Side-chain preferences of a minibinder against translation initiation factor 2 subunit beta

A tryptophan on a loop of the target, lying against two helices of the starting binder, was the most distinctive residue of the site. The target was translation initiation factor 2 subunit beta from Candidatus Marsarchaeota, possibly a single domain of it, and the binder was a 65-residue, three-helix minibinder. All structures described here, and every gain, loss or absence of change, were computed rather than measured.

Target sequence: MQNGEGKSLSDYSEYLRMLDEVYKDVPRVRSTGEWFAIPQLKIEYEGDKSILVNFKEICELFRREPSHIMKFLVRNLATAGYVTDDLKLVLQGHFNEDQIMNLLNRYVSFFVRCQNCGRPDTRLIKKAKVVYMVCEACGAEAPIKTTA

Starting binder: NSAFYRLYQAIKRYYRVIRARKKGKASKRAVRRAFNRIPRLVKEASVPREDAESMVMQAFIQLNQ

This is the structural model for those sequences.
Amino acid sequence: MQNGEGKSLSDYSEYLRMLDEVYKDVPRVRSTGEWFAIPQLKIEYEGDKSILVNFKEICELFRREPSHIMKFLVRNLATAGYVTDDLKLVLQGHFNEDQIMNLLNRYVSFFVRCQNCGRPDTRLIKKAKVVYMVCEACGAEAPIKTTA
Amino acid sequence: NSAFYRLYQAIKRYYRVIRARKKGKASKRAVRRAFNRIPRLVKEASVPREDAESMVMQAFIQLNQ
């Protein structure tokens, strides 16, 4: 049994199992779109490269500069990459959907989701040498780290 | 405020209380109260399981920053 060793994957799985109890007697319902959701990723492989074909859709959903998202991804994948003219993301190496999706969920938590209300209606502004997240939904304004 | 985002906050509070319990800083009653808000909010807003799974993911990430 994995416990007490920090934030292992088994700790996360235990949190998900709490939902089994919550949803035991709850009828299944369809999503209404009220919760922010990252779309399924479309990844193609070309030689030793991974190409996120629907990266444009991700940038538009996040309302963030493609380069900002790319820099986070390449840093955390320990690789290099570039954004094409038609907004595909090319990454050196082979990465599956789960790897990239996990990082995009982390990007959202660090740079997109308001830490006060949880809504993703935010923008980043730089004042002097500090980056702030400004929430358009609740008005919160808080400094954030520029790297994760 | 959206009931979906109230559920997200209830999930974050539950995890904080669980962590406090492991450190001996929260009662079993506090854990039970924090847990009980979650099914109520799920029922109130008819939250799909897939959305709640996303909330758990986001709460886990934020609390382990």

Each round tested one swap in the binder against the best design so far, which was initially the starting sequence.

With Tyr15Met, predicted binding came out stronger than for the starting design. The tyrosine, in the binder's first helix, had touched target Tyr15 and Met18 and hydrogen-bonded to the backbone of the former. Methionine kept only the packing against target Tyr15, while binder Tyr14 also reached that ring and binder Lys12 bonded to the backbone of target Gln115. A slimmer, flexible side chain may have let the helix settle more comfortably. The swap was carried forward.

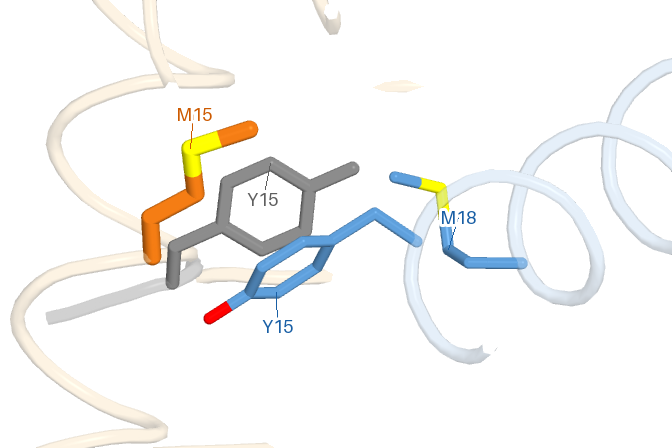
Tyr15Met beside target Tyr15 and Met18, with the old side chain in gray, the new one in orange and target residues in blue. These views use one predicted model apiece and draw its polar contacts as dashes; the text goes by what most predictions agree on, which may be fewer bonds.

Against the target, the Val42Ala variant was predicted to perform on par with the best design so far. Valine, in the second helix, had lain against target Val22 and Tyr23, whereas alanine reached only Tyr23, and binder Pro48 lost its backbone hydrogen bond to that tyrosine. These losses apparently cost little, but valine was retained.

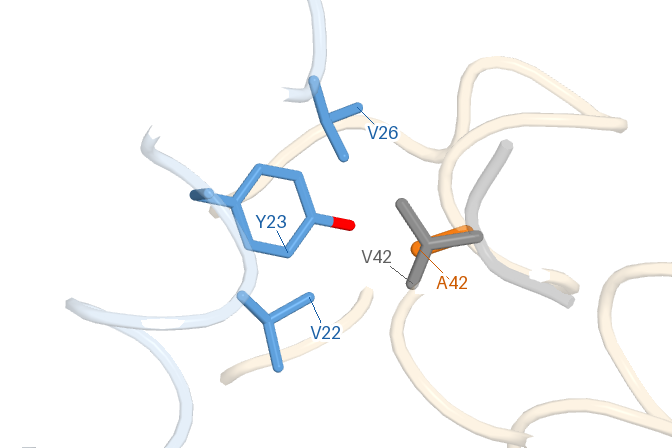
Val42Ala with target Val22, Tyr23 and Val26.

Gln58Leu, by the computed estimate, strongly disfavored complex formation. From the third helix, glutamine had hydrogen-bonded to target Arg113 and the backbone of Asn105. Leucine rested against target Ser109, Arg113 and Gln115 but could form neither bond. Nonpolar contact was probably a poor substitute in such polar surroundings.

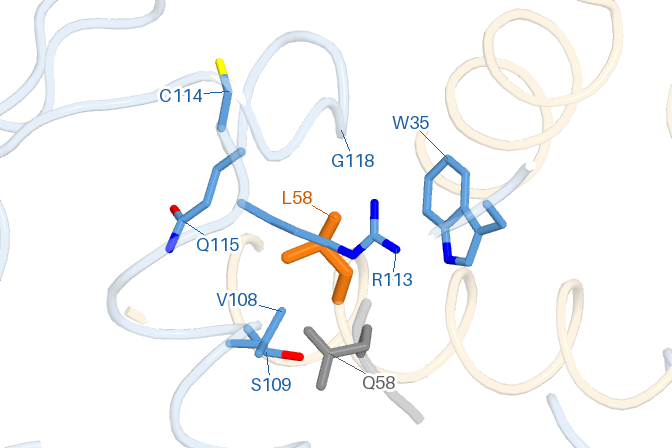
Gln58Leu among target Trp35, Ser109, Arg113 and Gln115.

With Phe4Trp, the modelled hold of the binder on the target loosened considerably. Both rings, near the start of the first helix, touched target Glu34 and Trp35. Neighboring binder Tyr5, however, lost its contacts with target Trp35 and Gly118 and its hydrogen bond to the Phe36 backbone, suggesting that the larger ring displaced it.

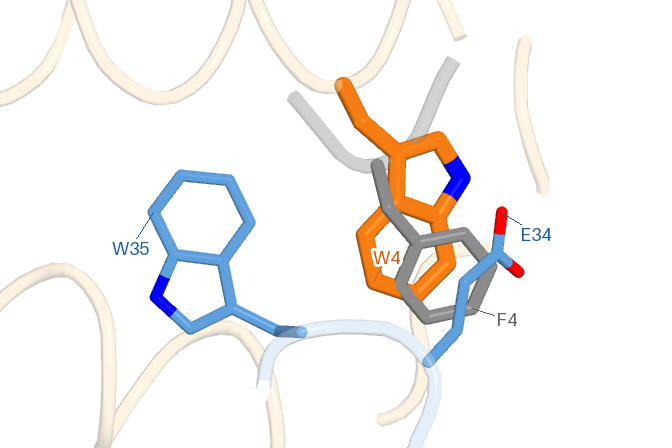
Phe4Trp against target Glu34 and Trp35.

Introduced into this binder, Ile61Val was a large setback for predicted binding. Isoleucine, late in the third helix, had covered target Asn105, Arg106 and Ser109. Valine, one carbon shorter, no longer reached Ser109, and binder Gln62 lost its backbone bond to that serine, although binder Gln65 gained a bond to it. The extra carbon seemed to help seat this end of the helix.

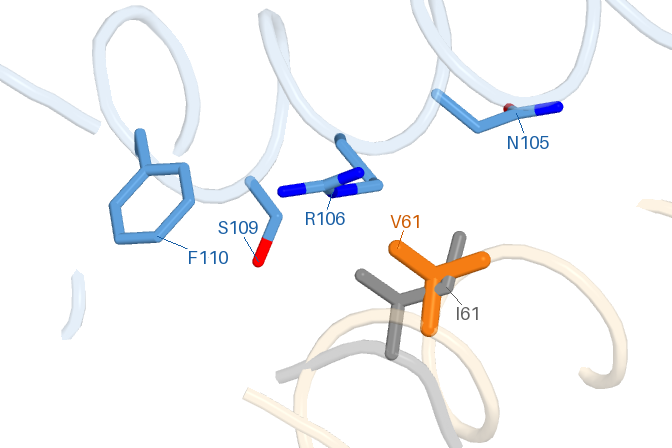
Ile61Val facing target Asn105, Arg106, Ser109 and Phe110.

For Tyr5Phe, the computed call was far worse. Phenylalanine preserved the first-helix packing against target Trp35, Gly118, Arg119 and Pro120 but, lacking a hydroxyl, lost the hydrogen bond to the backbone of target Phe36. That bond probably fixed the ring between the two stretches of target loop.

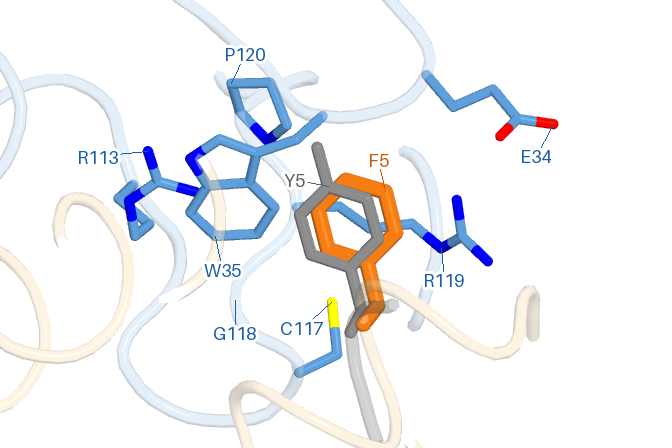
Tyr5Phe with target Trp35, Gly118, Arg119 and Pro120.

With Pro48Gln, predicted binding came out much weaker. The proline, in the loop before the third helix, had lain against target Val29, Arg30 and Ser31, with its backbone bonded to target Tyr23. Glutamine kept all of this and added a bond to the Val29 backbone, yet binder Tyr5 lost its bond to target Phe36. The local contacts did not explain the result, though proline's rigidity may have mattered.

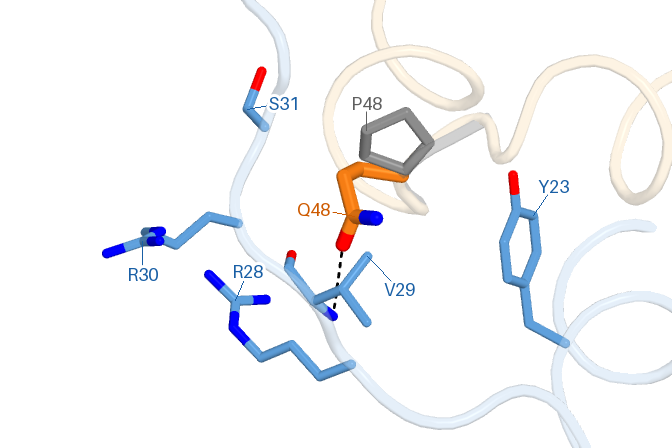
Pro48Gln near target Tyr23, Val29, Arg30 and Ser31.

The Met57Lys variant was expected to perform far worse than the best design so far. Both side chains, midway along the third helix, touched target Tyr12 and Asn105, but lysine brought a charge without forming a salt bridge. Partly burying that charge was plausibly costly, and binder Tyr5 again lost its bond to target Phe36.

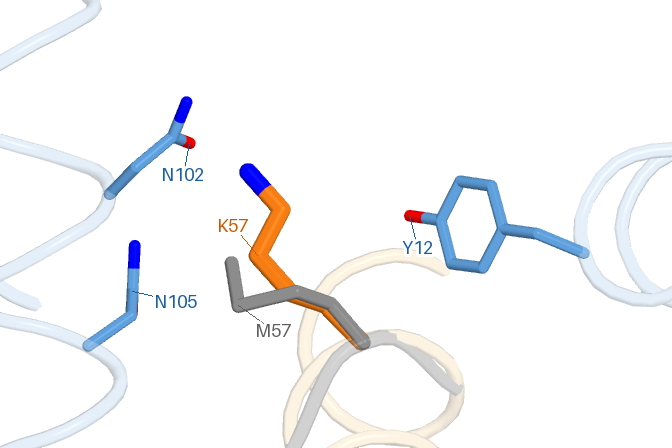
Met57Lys beside target Tyr12, Asn102 and Asn105.

Phe4Val likely favored complex formation, according to the prediction. Valine still touched target Glu34 and Trp35, while binder Tyr5 gained packing against Glu34 and a hydrogen bond to its backbone. Together with the tryptophan result, this suggested that less bulk at position 4 left Tyr5 room to engage the loop. The swap joined Tyr15Met in the best design so far.

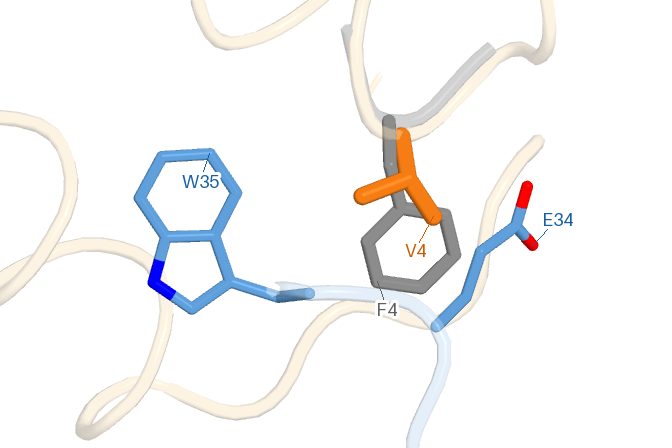
Phe4Val against target Glu34 and Trp35.

With Met55Tyr, the binder's predicted hold loosened sharply. Tyrosine, like methionine, met target Trp35 from the third helix, but binder Ser2 and Tyr5 both lost their hydrogen bonds to target Glu34. The rigid ring may have crowded a space that flexible methionine could fit.

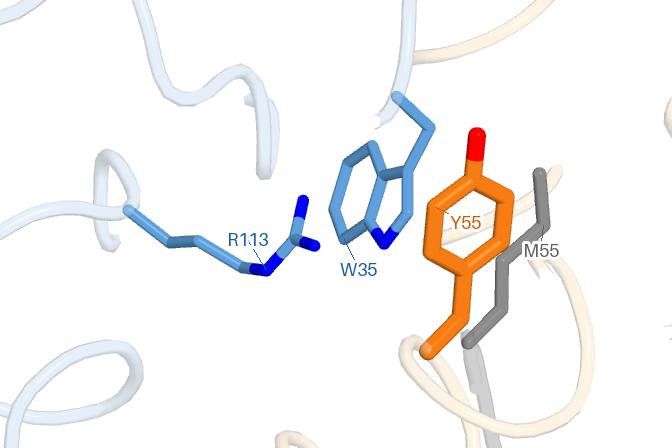
Met55Tyr with target Trp35 and Arg113.

Pro48Trp was a major setback for computed binding. The backbone bond to target Tyr23 survived, but the side chain exchanged target Val29 and Ser31 for Cys117 and Gly118, and binder Tyr5 lost its hold on target Phe36 and Pro120. The fit had evidently shifted. As with glutamine, a larger and less constrained residue appeared ill suited to this turn.

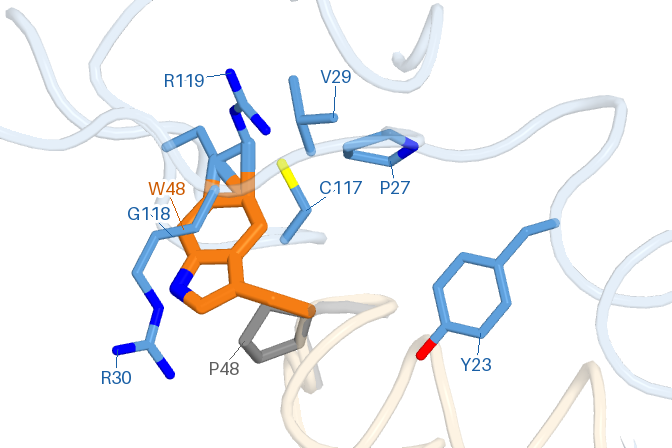
Pro48Trp, with the old binder laid onto the new pose, near target Tyr23, Val29, Cys117 and Gly118.

The prediction for Ala52Leu was also far worse. Leucine touched the same target residues as alanine, Leu19 and Tyr23, from early in the third helix. However, binder Ile38 and Pro39 lost target Val22, and binder Val56 lost target Leu19. The added bulk probably wedged the binder away from the target helix.

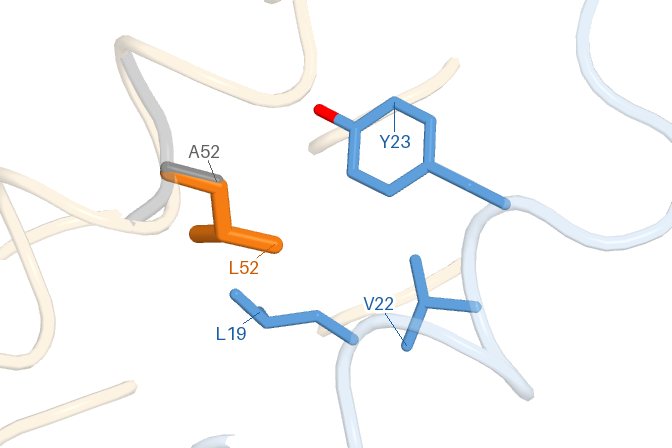
Ala52Leu against target Leu19, Val22 and Tyr23.

With Ile18Phe, modelled binding came out about equal to that of the best design so far. Isoleucine, in the first helix, had touched target Tyr15. Phenylalanine reached target Glu14 as well, but binder Lys22 lost its salt bridge to that glutamate. The two effects may have offset each other, and the swap was not kept.

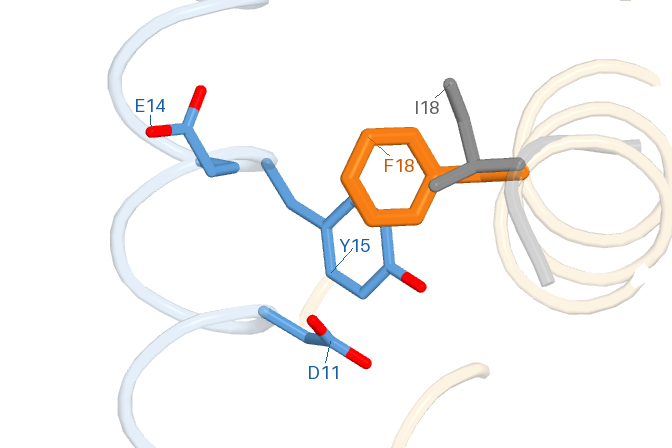
Ile18Phe with target Asp11, Glu14 and Tyr15.

Ile61Val, now tested with valine at position 4, was predicted to perform worse than the best design so far, though by less than before. Both side chains touched target Arg106, Ser109 and Phe110, but binder Gln58 lost its contact with Ser109. In both backgrounds, the shorter residue thus seemed to disturb the fit around that serine.

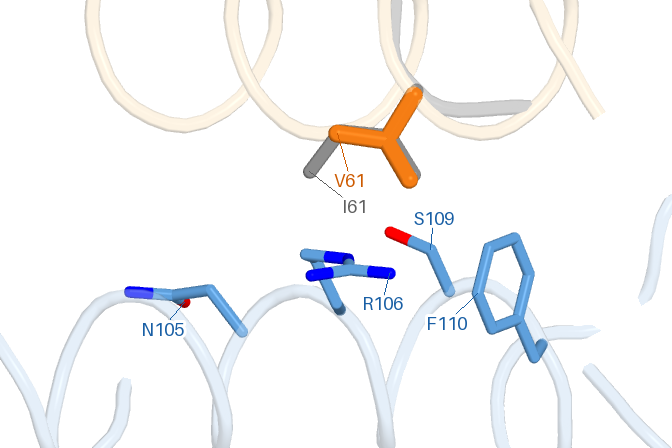
Ile61Val in the Phe4Val background, facing target Asn105, Arg106, Ser109 and Phe110.

Phe35Ile likely left complex formation unaffected, by the computed estimate. The second-helix phenylalanine had spanned target Met18 and Val22, whereas isoleucine touched only Met18. Binder Ile38 and Pro39 still covered Val22, which may have made the loss tolerable. Phenylalanine stayed in place.

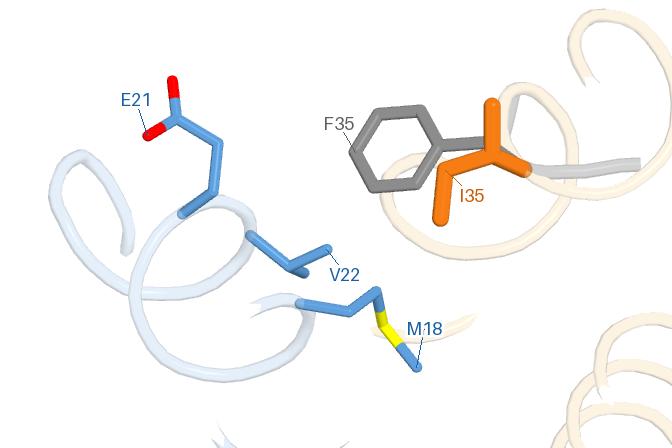
Phe35Ile beside target Met18, Glu21 and Val22.

With Ile18Val, the predicted hold was essentially unchanged. Valine kept the contact with target Tyr15, and binder Arg49 gained a hydrogen bond to the backbone of target Leu16. Position 18 therefore seemed to accept hydrophobic residues of several sizes, and isoleucine was retained.

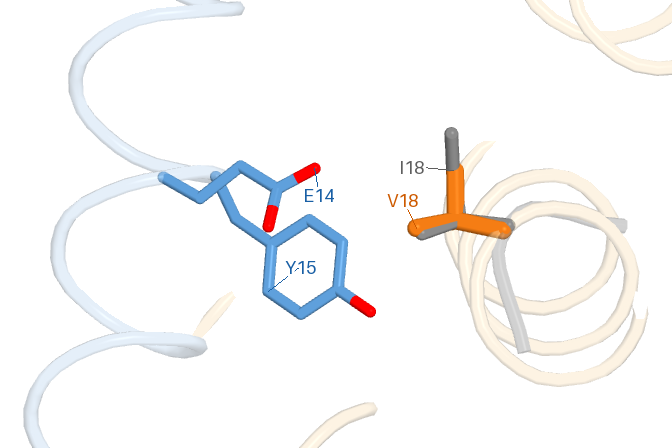
Ile18Val with target Glu14 and Tyr15.

The best design overall was Phe4Val/Tyr15Met. It was predicted to bind far better than the starting design, and its interface was modelled with confidence.

Final binder: NSAVYRLYQAIKRYMRVIRARKKGKASKRAVRRAFNRIPRLVKEASVPREDAESMVMQAFIQLNQ

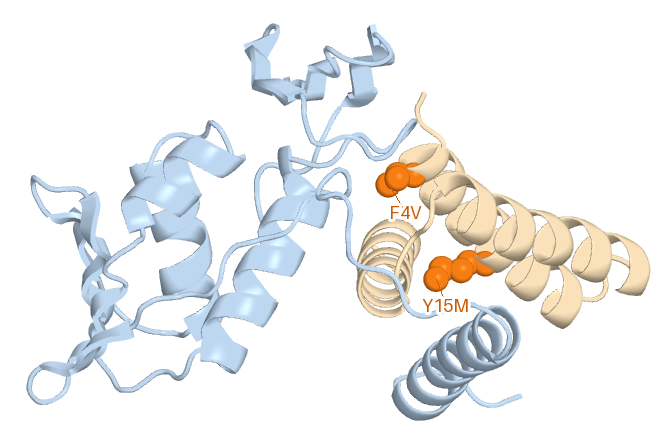
The final complex, with the target in pale blue, the binder in pale orange and the side chains that differ from the start as orange spheres.

The predictions favored a binder that surrounded target Trp35 without crowding it. This meant a compact valine at binder position 4, a flexible methionine at 55, and a tyrosine at 5 able to hydrogen-bond to the loop backbone. Further along the third helix, they favored uncharged methionine at 57, glutamine at 58 to bond with target Asn105 and Arg113, and the full length of isoleucine at 61, beside target Ser109. Around the target stretch from Tyr15 to Ser31, they preferred methionine to tyrosine at binder position 15, a small alanine at 52 and proline at 48, while positions 18, 35 and 42 tolerated the hydrophobic alternatives tried. The changes to avoid were added bulk at 4, 48, 52 or 55, a positive charge at 57, shortening at 61, and loss of the hydrogen-bonding groups at 5 and 58.